Mutational analysis of a minibinder against a Mov34/MPN/PAD-1 family protein

The target was a Mov34/MPN/PAD-1 family protein from the Vibrio harveyi group.

Target sequence: MQPLVIDIFCGSYVVIEPEVIKTISRYKQLSVGDTEAGGILIGCYKGRHLHISYATSPGPKDKATRVRFMRNCDSHWNIALIKWKKSNFKQTFIGDWHTHPEDYPTPSSIDYYYWNKNLPENKDSIVIIQGRKGIWIGHCNHDKKINVIYE

Starting minibinder: SLAEKFVERVKGELPPKYLDLLKKFVEELERRIKEAYEKGEDLIDVLFDFEKEVDKKLVEMDPKDPIIKKLADLFDMFQEELEKELFGQ

Here is the predicted structure of the unmutated complex.
Amino acid sequence: MQPLVIDIFCGSYVVIEPEVIKTISRYKQLSVGDTEAGGILIGCYKGRHLHISYATSPGPKDKATRVRFMRNCDSHWNIALIKWKKSNFKQTFIGDWHTHPEDYPTPSSIDYYYWNKNLPENKDSIVIIQGRKGIWIGHCNHDKKINVIYE
Amino acid sequence: SLAEKFVERVKGELPPKYLDLLKKFVEELERRIKEAYEKGEDLIDVLFDFEKEVDKKLVEMDPKDPIIKKLADLFDMFQEELEKELFGQ
Repeated sequence: MQPLVIDIFCGSYVVIEPEVIKTISRYKQLSVGDTEAGGILIGCYKGRHLHISYATSPGPKDKATRVRFMRNCDSHWNIALIKWKKSNFKQTFIGDWHTHPEDYPTPSSIDYYYWNKNLPENKDSIVIIQGRKGIWIGHCNHDKKINVIYE
Repeated sequence: SLAEKFVERVKGELPPKYLDLLKKFVEELERRIKEAYEKGEDLIDVLFDFEKEVDKKLVEMDPKDPIIKKLADLFDMFQEELEKELFGQ
């Protein structure tokens, strides 16, 4: 499996390792009763490029319905801290992901609300929504403007 | 109301039994949101709690039945319309 390489314009790229896609795809909502899943994305900023190498999985304190995922478990941050230390402070939080129950997802109004509220200021982030058949990927720039980069 | 307009718009998409159930879902959600708004309560907590109730009902019905999937899709559509009113830009 090859990395996913996405042009985010102005000569910058996002590289997403296949293990990230594999982890996220495990949580597709294939049955009506399946709840949303989610986690954070971990990777590094390489000049103007973004390299995503890990996606955390839902933890036991996370909360979900069919149409909502609320990240509440300390495991996500603990994993980020461990990877940050082991990488000589190079690997860090770089975005988040969650699933949607529809085939070809687009962000909800609440997805945009939480991204605006929770994504860090002054850093680029990548946000991923996994549907049943398609994947939606957005880039949030340092001013918190979000543009679709893959769908 | 948003609930009444929505049910009228989609009334041809479900058999009467399931249309009645959809109507109950969307009217109850609208009622809870209005009440929470008036009391200054956290609207996302209200949404999350009601979503759990609907999820339980959907699982108790036959979730592989295309009609139950359609019911869920229509409720989700209403919920996004309501959320756009509450949290939209």

All structures and outcomes below are model predictions, plausible but untested by experiment.

1. The variant combining K52S, P63Y and D76Q was a much poorer predicted binder than the starting design. Binder Asp76 had formed a salt bridge with target Arg66, loop residue Pro63 had rested against target Val32, and Lys52 had grazed target Thr65. Neutralizing Asp76 was a plausible cause, but the variant could not be placed reliably and no mutation was isolated.

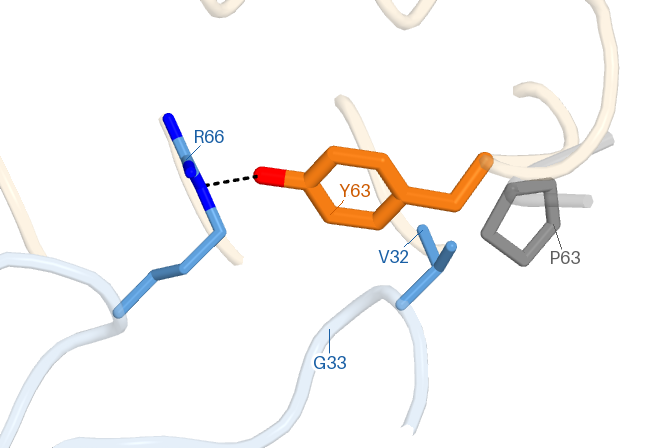
P63Y near target Val32, Gly33 and Arg66, with the old side chain gray, the new one orange and target residues blue. Only one of the repeated predictions is pictured each time, with dashes for its possible hydrogen bonds; the discussion ignores those that don't recur across predictions.

2. A72G, in helix 4, was predicted to be severely damaging, leaving no dependable binding orientation. Binder Ala72 had only brushed target Val32 and Arg66, which hardly explained the result. Glycine's flexibility may have destabilized the helix.

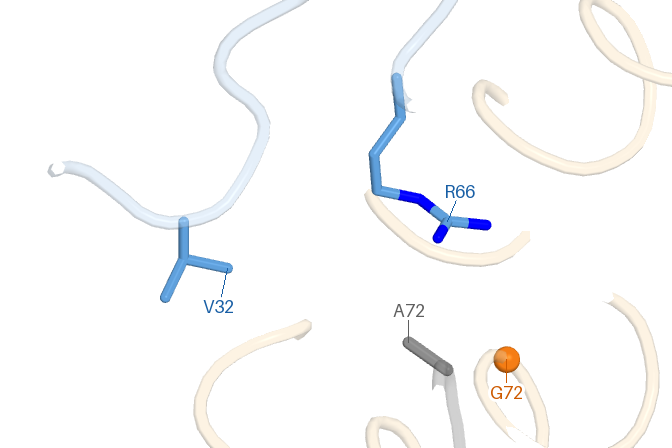
A72G beside target Val32 and Arg66.

3. With E51Q, E80Q and E83M, the modelled interface deteriorated sharply and its arrangement became uncertain. Binder Glu51 and Glu83 had both paired with target Arg68, while Glu80 had hydrogen-bonded to target Ser109. Depriving Arg68 of its acidic partners probably contributed.

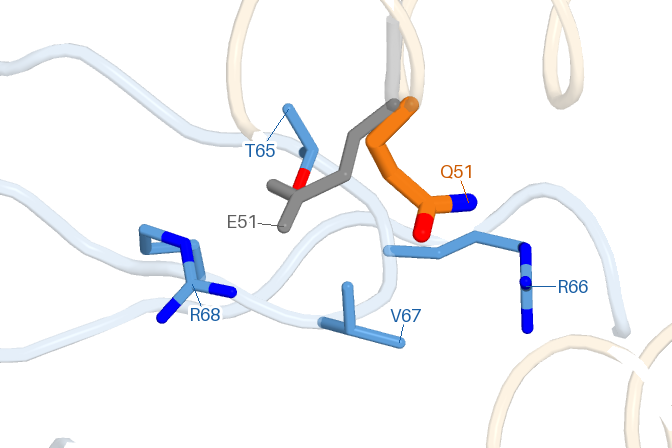
E51Q with target Thr65, Arg66, Val67 and Arg68, the variant overlaid on the earlier design's pose.

4. K69R, in helix 4, gave a far better predicted binder and became the incumbent. Binder Lys69 had lain against target Val32, near the like charge of target Arg132. Arginine kept the Val32 contact, hydrogen-bonded to the backbone of target Leu30 and leaned against Arg132. Its broad guanidinium group apparently gained enough to outweigh the lingering repulsion and the loss of binder Pro63's contact with Val32.

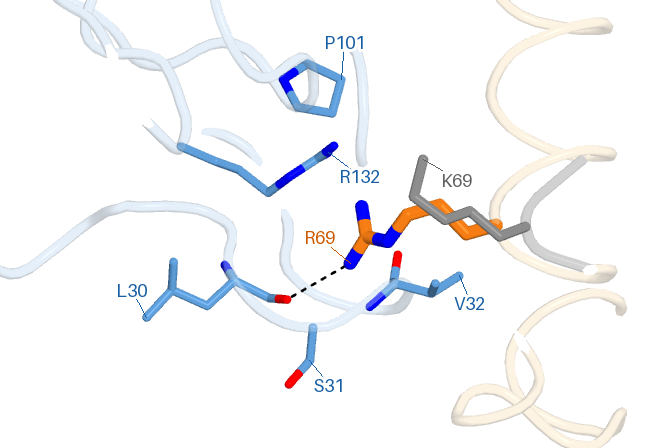
K69R among target Leu30, Ser31, Val32, Pro101 and Arg132.

5. K56E was predicted to be harmless but brought no advantage, and was not retained. Neither side chain at this helix 3 position engaged the target consistently, which presumably made the charge reversal unimportant.

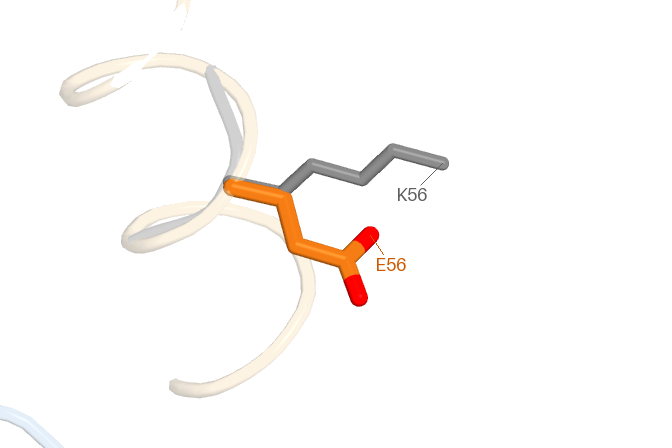
K56E, with no target residue near enough to be drawn.

6. The variant carrying L47A, I68R and F87L was predicted to bind much more weakly. Binder Ala47 lost the leucine's faint contact with target Ile110, while the new arginine settled against target Val32. Binder Leu87 still met target Ile110 and Tyr113, as phenylalanine had, and added Ser109. These contacts did not explain so large a decline; smaller hydrophobic side chains may have filled the site, or supported the fold, less well.

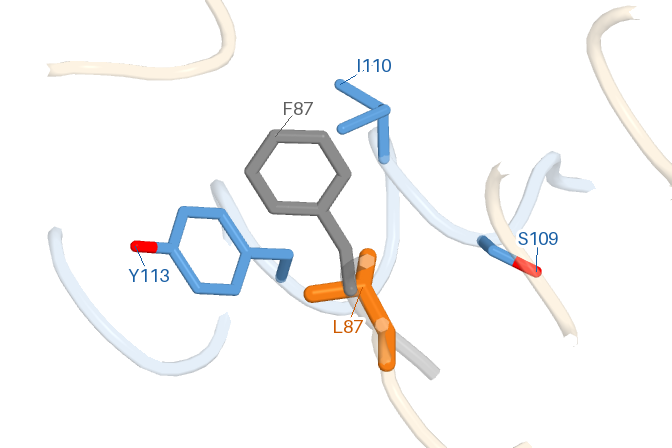
F87L against target Ser109, Ile110 and Tyr113.

7. Together, I44E, E51Q and Q79F were predicted to be very harmful. In helix 3, binder Glu44 exchanged isoleucine's hydrophobic contacts with target Ile110 and Tyr114 for contact with Tyr113 and a salt bridge to Lys117. Binder Gln51 lost the hydrogen bond to target Thr65 and the salt bridge to target Arg68, while Phe79 remained marginal. Binder Glu83 also let go of Arg68, suggesting that the new ion pair could not replace the old network.

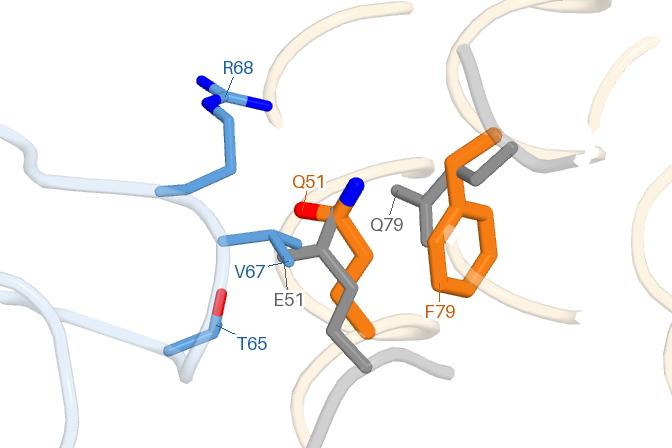
E51Q and Q79F near target Thr65, Val67 and Arg68.

8. The modelled interface improved with D49N, K52L and E80K, and all three passed into the new incumbent. In helix 4, binder Lys80 gave up glutamate's hydrogen bonds to target Ser109, instead forming a salt bridge with target Glu102 and hydrogen bonds to the side chain and backbone of target Thr106. Binder Leu52 sat against target Thr65 more fully than lysine had, while position 49 stayed out of contact. Elsewhere, binder Ile44 reached target Tyr113, the Gly88 backbone bonded to target Ser109, and Gln89 met target Tyr112. Better charge matching and packing may both have helped, but their shares could not be separated.

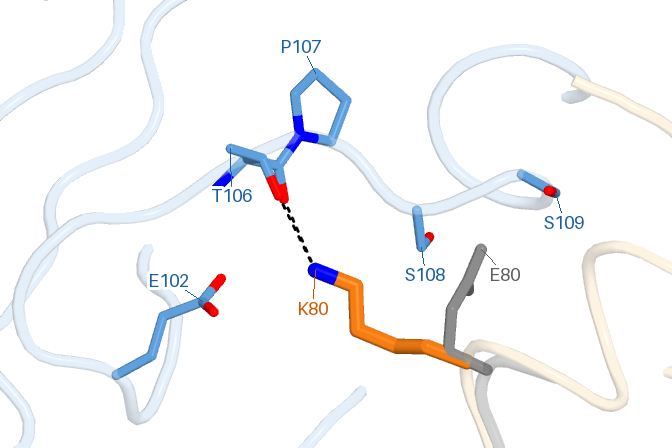
E80K with target Glu102, Thr106, Pro107, Ser108 and Ser109.

9. V59L, M61L and I68V were predicted to be tolerated, without displacing the incumbent. Binder position 59 still skimmed target Gly33, position 61 made no lasting contact, and Val68 came just within reach of target Val32. Such conservative exchanges at the periphery probably altered little.

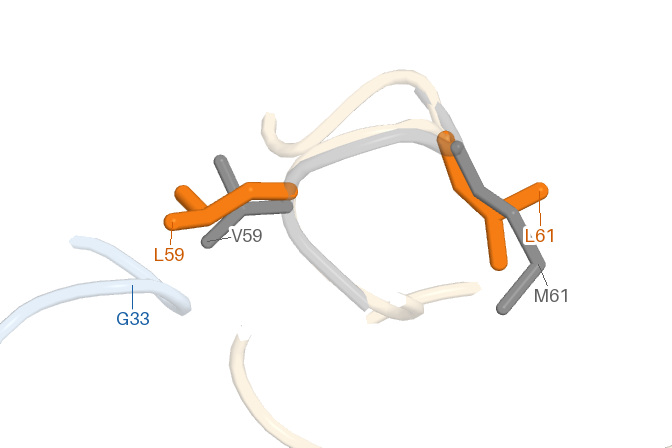
V59L and M61L near target Gly33.

10. A poorer predicted binder resulted from E51D, I67V and L71M. Binder Asp51 kept the hydrogen bond to target Thr65 and the salt bridge to target Arg68, but the shorter side chain no longer lay along Arg68, which binder Leu47 now contacted. Glutamate's reach may therefore have mattered, although binder positions 67 and 71, both clear of the target, could have affected the fold.

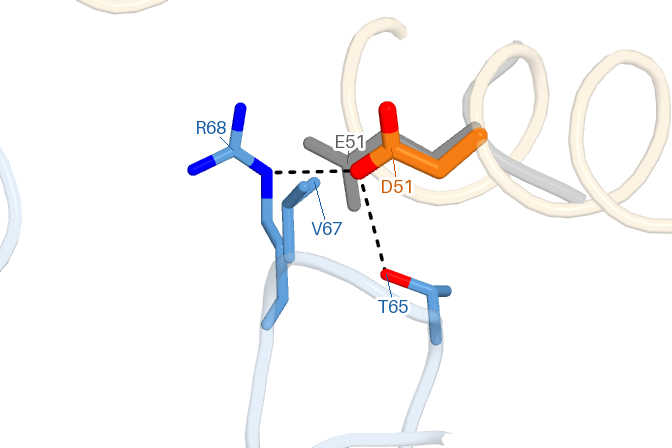
E51D beside target Thr65, Val67 and Arg68.

11. On its own, E83Q was predicted to be highly damaging. Binder Gln83 stayed against target Ile110 and hydrogen-bonded to its backbone, but lost the salt bridge to target Arg68. Binder Glu51 also parted from Arg68, and Phe87 from target Tyr113. Because glutamine is nearly the size of glutamate, the charge itself appeared to hold this region together.

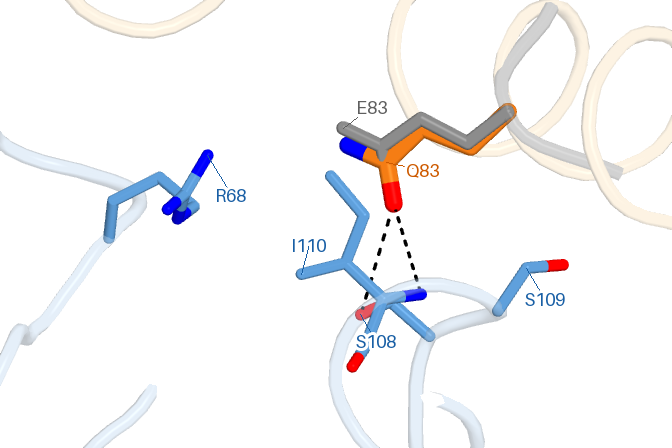
E83Q with target Arg68, Ser108, Ser109 and Ile110.

12. The combination of E51D, K56E and Q89N was predicted to bind far more weakly than the incumbent. Binder Asp51 again kept its polar bonds but not its close fit along target Arg68, which gained contacts from binder Leu47 and Gln79. Binder Glu56 remained unengaged, and the terminal Asn89 lost glutamine's contact with target Tyr112. Since K56E had been neutral earlier, the shortened side chains were the likelier causes.

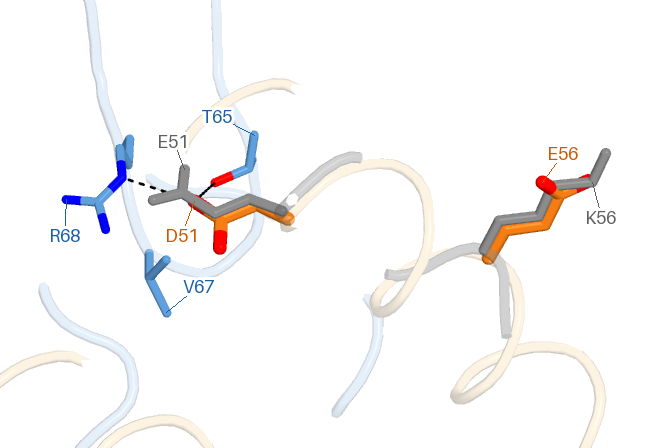
E51D and K56E, shown with target Thr65, Val67 and Arg68.

13. I68V alone left predicted binding essentially unchanged and was not adopted. Binder Ile68 had no persistent target contact and valine merely grazed target Val32, so either branched side chain seemed adequate in this part of helix 4.

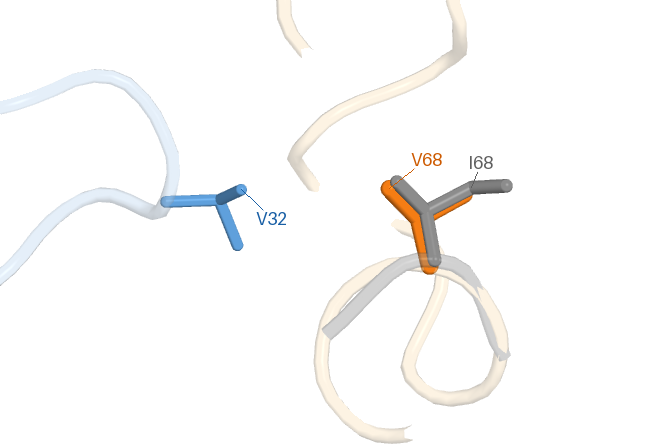
I68V near target Val32.

14. E51N, L52S and Q89L were jointly predicted to be harmful. Binder Asn51 lost both the hydrogen bond to target Thr65 and the salt bridge to target Arg68, and the small Ser52 scarcely reached Thr65. Binder Leu89 spread across target Ser109, Tyr112 and Tyr113, its backbone taking over Gly88's bond to Ser109. Those terminal gains apparently did not offset the losses in helix 3.

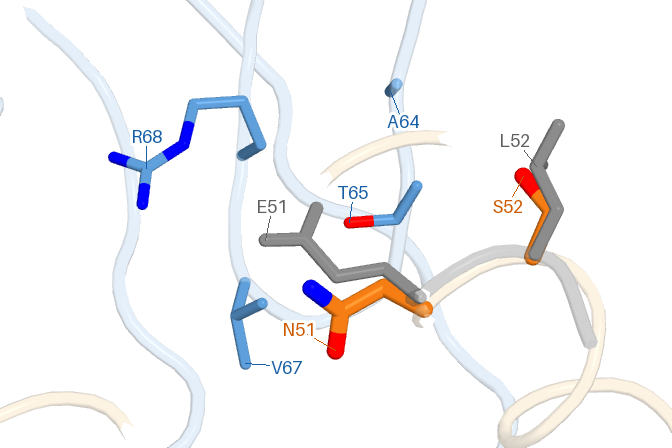
E51N and L52S with target Ala64, Thr65, Val67 and Arg68.

15. The modelled interface deteriorated greatly with F48W, D76Q and G88T. Like phenylalanine, binder Trp48 covered target Lys63, Ala64, Thr65, Arg68 and Met70, but nearby binder Glu51 lost its bonds to Thr65 and Arg68, possibly through crowding. Binder Gln76 traded the salt bridge with target Arg66 for a hydrogen bond to Glu102 and contact with Pro101. Binder Thr88 lacked glycine's backbone bond to target Ser109. Any of these changes could have contributed.

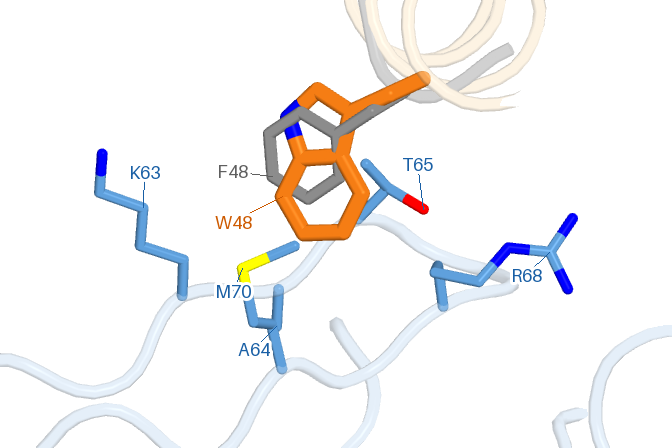
F48W against target Lys63, Ala64, Thr65, Arg68 and Met70.

16. Q79H, in helix 4, made a poorer predicted binder. Binder Gln79 had lightly touched target Val67 and Arg68, whereas histidine pressed against Val67. Binder Glu51 abandoned target Thr65 and Arg68 to pair with target Arg66, while Glu83 gained hydrogen bonds to target Ser108 and Ile110. The ring seemed to disturb Glu51 at a cost that the new bonds did not repay.

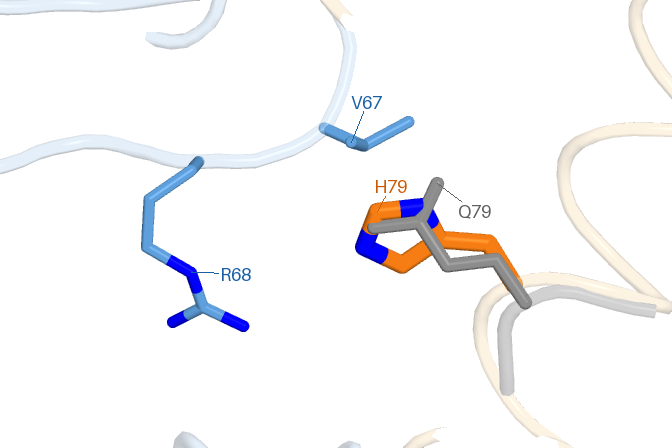
Q79H beside target Val67 and Arg68.

The best design was variant 8, which carried D49N, K52L, K69R and E80K. It was a far better predicted binder than the start, and its interface was modelled with confidence.

Final sequence: SLAEKFVERVKGELPPKYLDLLKKFVEELERRIKEAYEKGEDLIDVLFNFELEVDKKLVEMDPKDPIIRKLADLFDMFQKELEKELFGQ

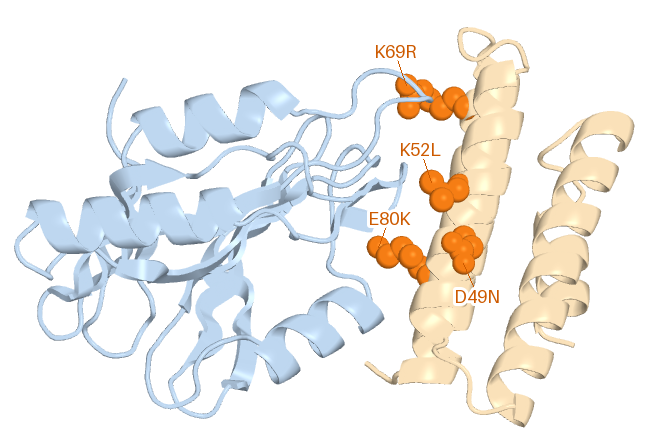
The final complex, with the target pale blue, the binder pale orange and side chains differing from the start as orange spheres.

The predictions favored a binder that offered acidic partners to the target's arginines: Glu51 and Glu83 for Arg68, and Asp55 and Asp76 for Arg66. The evidence was most direct for Glu83, and Asp55 was never varied. Binder Arg69 was preferred to lysine beside target Leu30 and Val32. Binder Lys80, facing target Glu102 and Thr106, and Leu52, against target Thr65, were favored as part of a set. Hydrophobic contact came from binder Phe48 over target Lys63, Ala64, Thr65, Arg68 and Met70, and from binder Ile44 and Phe87 against target Ile110 and Tyr113, with Gly88 and Gln89 extending the interface to target Ser109 and Tyr112.

The predictions argued against neutralizing binder Glu83, placing glycine at position 72 or histidine at 79 and, on the evidence of combined mutations only, shortening or neutralizing Glu51 or neutralizing Asp76. Above all, they favored leaving the acidic network around target Arg68 undisturbed.